Student: How does a binder grip a surface where acidic and basic side chains sit among histidines and nonpolar patches? That is the problem at this site on a Dabb family protein from Microbacteriaceae, and the binder is a nanobody.

Target sequence: MTLRHVVAWKVAGDTEEERESLKEEFRDRLVALPSQIDVIRRFEVGLNDAGGADNFDVVLVSEFDDEDALHAYITHPVHQEVVAFVRANTVGRAGVDYTL

Starting nanobody: EVQLVESGGGLVQPGRSLTLSCAASGFSFSFYIMGWYRQAPGKQRELVAAIFRTSTYYADSVKGRFTISRDNAKNSIYLQMNSLRPEDTALYYCAAIDEDTEEPYWGQGTQVTVSS

Computed backbone of the complex, before any changes:
Amino acid sequence: MTLRHVVAWKVAGDTEEERESLKEEFRDRLVALPSQIDVIRRFEVGLNDAGGADNFDVVLVSEFDDEDALHAYITHPVHQEVVAFVRANTVGRAGVDYTL
Amino acid sequence: EVQLVESGGGLVQPGRSLTLSCAASGFSFSFYIMGWYRQAPGKQRELVAAIFRTSTYYADSVKGRFTISRDNAKNSIYLQMNSLRPEDTALYYCAAIDEDTEEPYWGQGTQVTVSS
């Protein structure tokens, strides 16, 4: 079984420059995770650069072997450092988890 | 309001056992991944064990020695720690992580010290 974990975020920030900076830092933090968390099978990060004003800013498309692997990822201390960044710097989150 | 209170830590000799308890209030367990973390002085926090529904996870360093469990009637989780080693010395934290937002709630920690 493969479990696909998709999450999108809207970054905070009062100016477009601040928001673009946050998007870049968020991507950098996310792309650093696969080398440190061995349950990750696929991990793709996208930044909204073509969509309209209502689009979210950052998307993660990731895959895990099963729900246990997803929970190991969620609870991993290195991932929790990214969650702390998310809490401080985002204003919206949407998630979809589905099996392939 | 989510609250987590750990207990059961103490000073023990190598090879002995301890059971840690974490009492939770203010939430339903069904949407939280419950876990035990530990942090030794000067070291990074590490995940020791986690439980969600019937699924469990253990760090390699504790497999076969530690067991996480839960008691819904007492709204509590436990960590049974057998065959304790000096390397298990740490401050042990209970955590509840929202599966949807991934946001953690932490307890205050309980100290476990293993020394001869």

Tutor: It has to cover nonpolar surface while finding partners for the polar groups it takes away from water. All structures and outcomes here are model predictions, untested by experiment. Each mutant is compared with the template, the best design so far, and numbering is sequential along each chain, with no antibody scheme.

Student: What does P104→A, in the binder's CDR3 loop, do?

Tutor: Computed binding goes up sharply, and this mutant becomes the template. The starting nanobody has no reliable placement on the target, so there are no old contacts to compare. A104 only grazes target Q80, which hardly explains the gain. Proline restricts the backbone, so removing it may let the loop take a shape that fits.

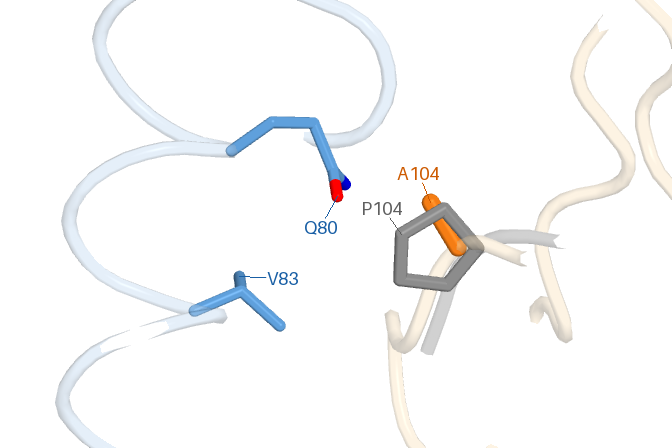
P104→A near target Q80 and V83, with the old side chain gray, the new one orange and target residues blue. Each close-up shows one of several predicted models, with close polar atoms joined by dashes; the text goes by what most predictions agree on, which may be fewer bonds.

Student: And E99→H, in the same loop?

Tutor: It is predicted to destabilize the complex greatly, so E99 stays. The glutamate lies against target H71 and hydrogen-bonds to it, despite the nearby negative charge of target E67. Histidine keeps the bond but loses the packing, while binder I33 gains contact with target I74. Removing a repulsion is apparently not enough.

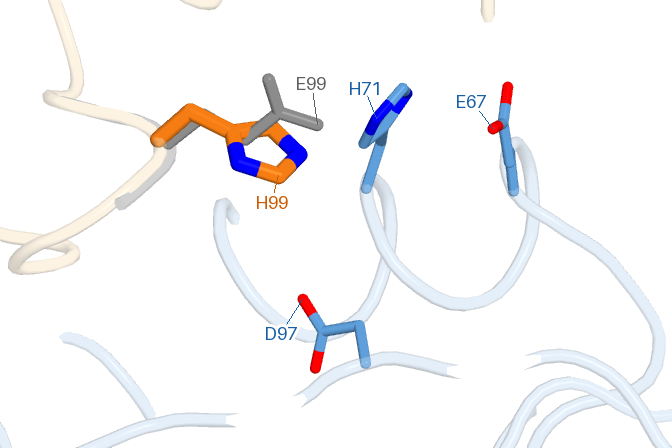
E99→H with target E67, H71 and D97.

Student: What about Y57→Q in CDR2 together with D98→N in CDR3?

Tutor: Predicted affinity is higher, and both swaps enter the template. Y57 has no lasting target contact, whereas Q57 rests against target A72, and binder S55 gains a hydrogen bond to target D68. Position 98 makes no stable contact either way. The slimmer glutamine may let CDR2 settle against the helix, but neither swap can take the credit alone.

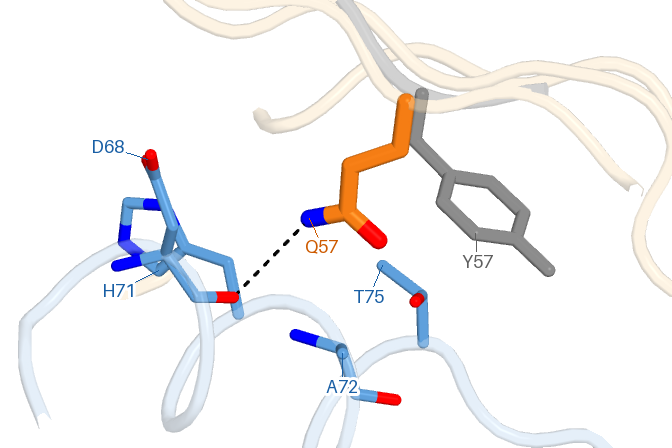
Y57→Q with target D68, H71, A72 and T75.

Student: How does T56→I in CDR2 fare?

Tutor: Computed binding is about the same, and the template keeps T56. Neither side chain engages the target steadily, so the added hydrocarbon presumably has nothing to cover.

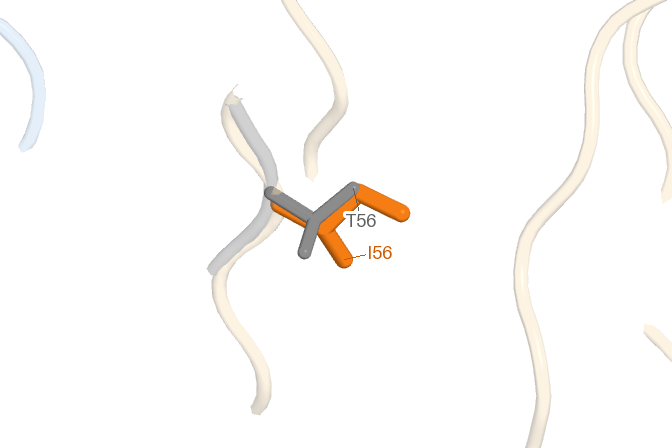
T56→I, with no target residue near enough to draw.

Student: Suppose CDR2 takes both F52→Y and Q57→R?

Tutor: The pair is predicted to be harmless, but brings no gain and is not kept. Either ring at 52 lies against target H71. R57 still touches target A72 and adds a hydrogen bond to the backbone of target D68, while binder E99 loses its packing against H71. The gain and loss may cancel.

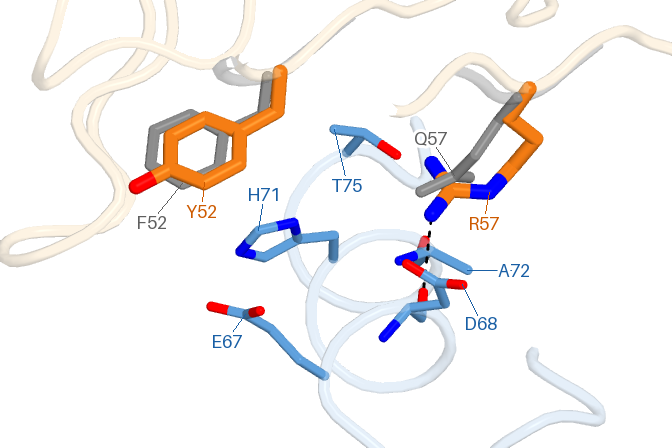
F52→Y and Q57→R with target E67, D68, H71, A72 and T75.

Student: What happens with E102→T and A104→S in CDR3?

Tutor: Computed binding goes down steeply, and both are dropped. Binder E102 hydrogen-bonds to target H5 and H79 and forms a salt bridge with target R93. Threonine loses these links, though it still touches target I74 and H79 and keeps the backbone bond to Q80. S104 retains alanine's backbone bond to target R87 and adds a hydrogen bond to Q80. Elsewhere, binder Q57 and E103 lose contact with target A72 and V83, respectively. The missing carboxylate is the likeliest cause, although the swaps come together.

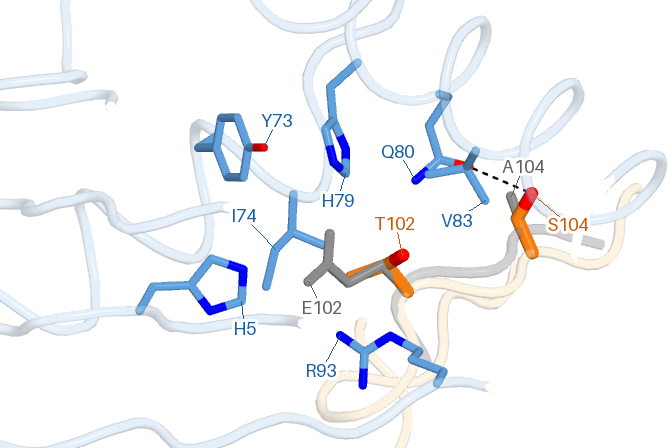
E102→T and A104→S with target H5, I74, H79, Q80 and R93.

Student: And F52→Y paired with Y105→F in CDR3?

Tutor: Predicted affinity hardly moves, so the template stands. Y52 meets target H71 as phenylalanine does, and F105 gives up tyrosine's faint touch on target R87. Binder E99 also stops packing against H71, and binder E103 against target V83, which suggests those contacts can be spared here.

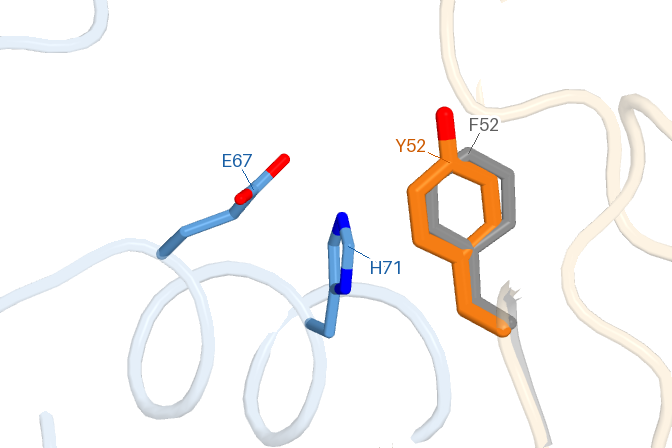
F52→Y with target E67 and H71.

Student: What comes of I33→N in CDR1 with F52→W?

Tutor: This mutant is much less likely to bind, by the model, and is set aside. I33 sits against target H71 and T75. Asparagine touches and hydrogen-bonds to H71 but leaves T75. W52 still contacts H71, while binder E99 loses its hydrogen bond there and is no longer close to target E67. Lost nonpolar cover, crowding by the larger ring, or both could be responsible.

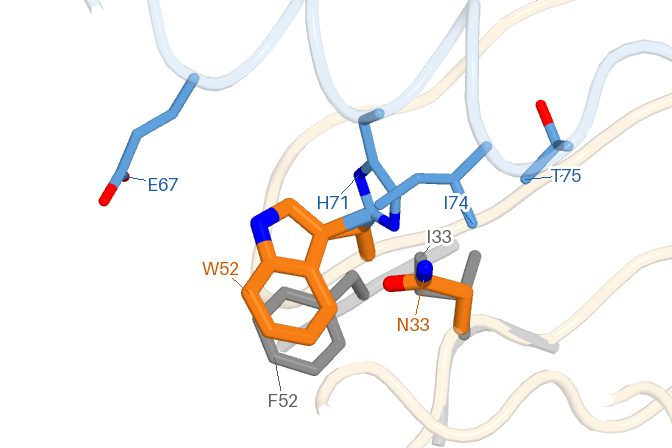
I33→N and F52→W with target E67, H71, I74 and T75.

Student: What does T54→D do in CDR2?

Tutor: It is predicted to be neutral and is not carried forward. Neither residue has a steady partner on the target, so the new charge probably stays in water.

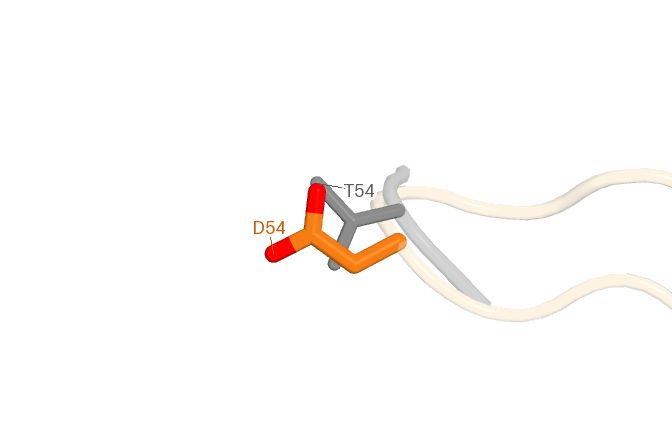
T54→D, with no target residue within drawing range.

Student: How about F29→V and F31→D in CDR1?

Tutor: Together they are predicted to stabilize the complex, and both join the template. Neither position holds a target contact before or after, so the contacts do not explain it. An effect on loop shape or overall charge is possible, but that is conjecture.

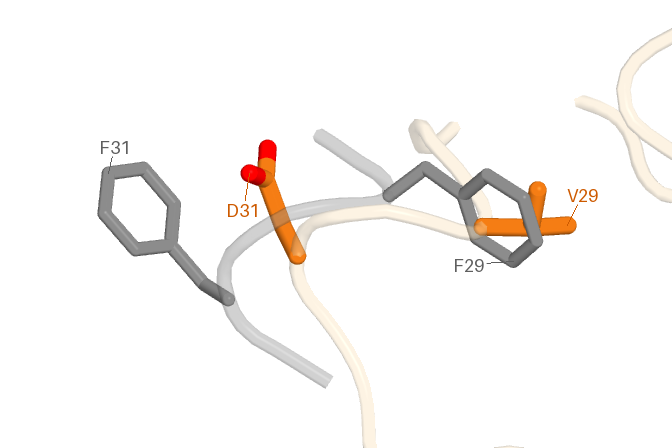
F29→V and F31→D, with no target residue close enough to show.

Student: Back in CDR3, what about E99→R?

Tutor: Computed binding goes up, and R99 is kept. Glutamate's hydrogen bond and packing with target H71 give way to a salt bridge with target D97, on a strand, while binder E103 loses contact with target V83. Arginine is long and positive, so it plausibly reaches an acidic partner that the shorter, mostly neutral histidine cannot use.

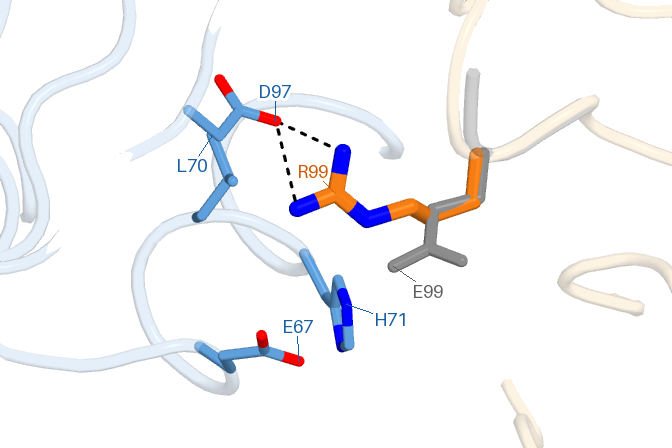
E99→R with target E67, L70, H71 and D97.

Student: And D100→E with E103→K, further along that loop?

Tutor: Predicted affinity is lower, so neither is adopted. Position 100 bonds to target R93 through its backbone with either side chain. E103 has a salt bridge to target R87, whereas lysine, still lying against that arginine, puts positive beside positive. That reversal probably outweighs the new packing of binder Q57, R99 and E102 against target A72, I74 and V83, respectively, though the swap at 100 may contribute.

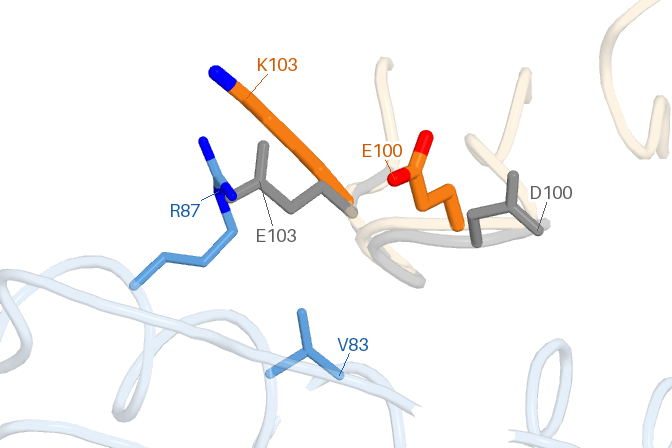
D100→E and E103→K with target V83 and R87.

Student: What do R99→S and T101→A do together in CDR3?

Tutor: They are predicted to be very harmful, and the template is unchanged. Serine loses the salt bridge to target D97 and merely brushes target I74. Position 101 skims target R93 as either threonine or alanine, and binder Q57 gains contact with target A72. The lost bridge is the natural suspect, but this mutant does not isolate it.

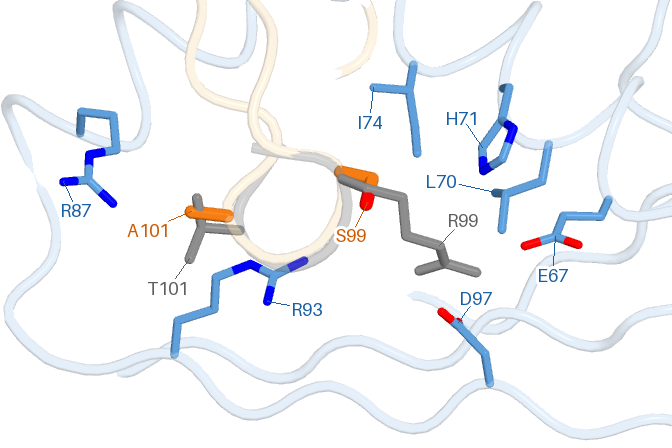
R99→S and T101→A with target residues including I74, R93 and D97.

Student: What if the only swap is T101→W?

Tutor: Computed binding falls a long way, so T101 stays. Where threonine just reaches target R93, tryptophan spreads over target R87, G92 and R93, and binder A104 gains a backbone hydrogen bond to target Q80. However, binder R99 loses its bridge to target D97. The bulky ring may shift the loop, buying contact area at the cost of a more valuable interaction.

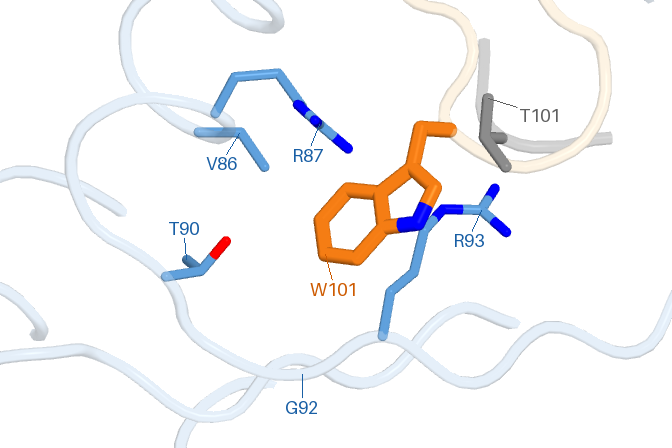
T101→W with target V86, R87, T90, G92 and R93.

Student: How does Y105→E in CDR3 turn out?

Tutor: Predicted affinity is essentially level, and Y105 remains. A glancing contact with target R87 becomes a salt bridge, and binder E103 regains contact with target V83. Since E103 already pairs with R87, another acid may add too little to repay the cost of shedding its water.

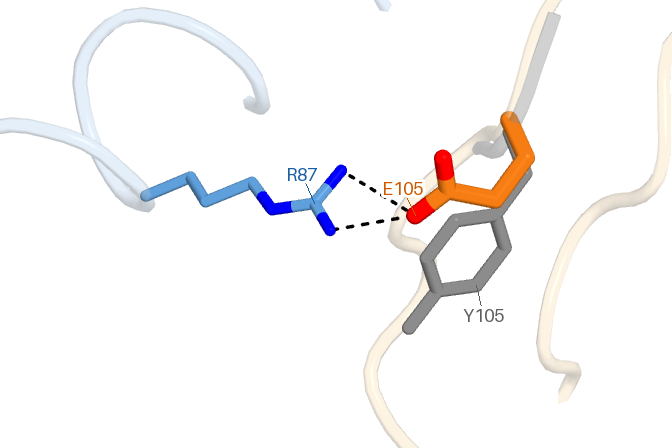
Y105→E with target R87.

Student: And E102→D, in the middle of CDR3?

Tutor: It is predicted to destabilize the complex severely and is rejected. Aspartate keeps the salt bridge to target R93, the contact with I74 and the backbone bond to Q80. Being a carbon shorter, it loses the hydrogen bonds to target H5 and H79 and the packing against H79. New contacts from binder L47, R99 and A104 to target T75, I74 and Q80, respectively, do not compensate. This single swap suggests that the position needs reach, and that charge alone is insufficient.

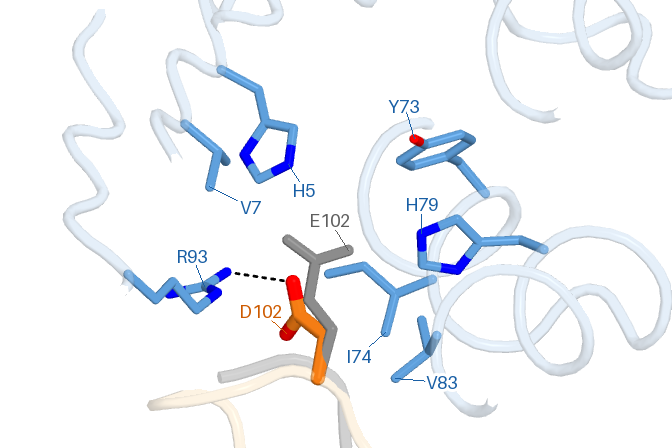
E102→D with target residues including H5, I74, H79 and R93.

Student: What if D100→L accompanies E102→D?

Tutor: That mutant is far less likely to bind than the template, by the model, and is also discarded. L100 preserves the backbone bond to target R93. D102 keeps its links to target Q80 and R93 and nestles against target I74, H79 and V83, yet the hydrogen bonds to the histidines are again absent. Packing seems a poor substitute for them.

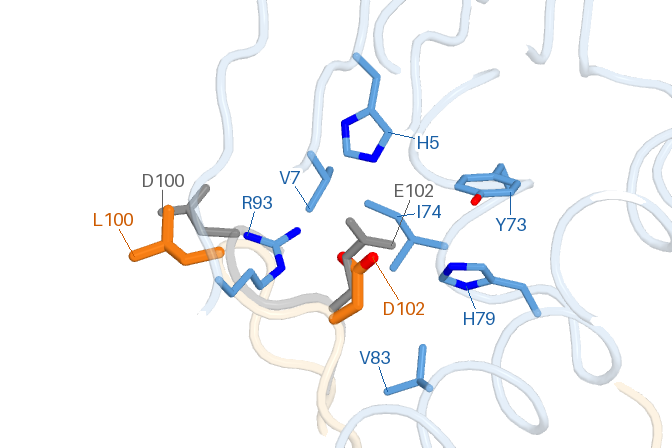
D100→L and E102→D with target H5, I74, H79, V83 and R93.

Student: Which design comes out best overall?

Tutor: The template carrying F29→V, F31→D, Y57→Q, D98→N, E99→R and P104→A. Its computed binding is far above that of the starting nanobody, and its interface is predicted with confidence.

Final nanobody: EVQLVESGGGLVQPGRSLTLSCAASGFSVSDYIMGWYRQAPGKQRELVAAIFRTSTQYADSVKGRFTISRDNAKNSIYLQMNSLRPEDTALYYCAAINRDTEEAYWGQGTQVTVSS

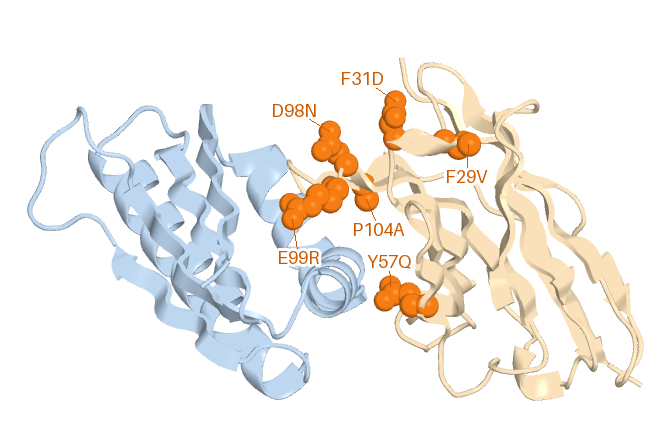
The whole final complex, with the target pale blue, the binder pale orange and side chains that differ from the start as orange spheres.

Student: So what does this target want from a binder?

Tutor: The predictions favor a CDR3 with well-placed charges. Glutamate at binder 102 is long enough to hydrogen-bond to target H5 and H79 while pairing with R93 and lying against I74. Arginine at 99 meets target D97, and glutamate at 103 meets target R87. The loop's backbone bonds to target R93 from position 100 and to Q80 from 102, and alanine is favored over proline at 104.

Around that loop, the favored design covers target H71 and T75 with the nonpolar binder residues I33, F52 and I97, with tyrosine tolerated at 52. Binder S55 and Q57 hydrogen-bond to target D68 and T75, respectively, while framework Y37 bonds to the backbone of T75 and rests on target P77.

The predictions argue against shortening binder 102, or placing histidine at 99 or tryptophan at 101. From paired swaps, and so less certainly, they also disfavor serine at 99, lysine at 103, and asparagine at 33 with tryptophan at 52. Above all, they favor keeping the CDR3 salt bridges and hydrogen bonds over trading them for more packing.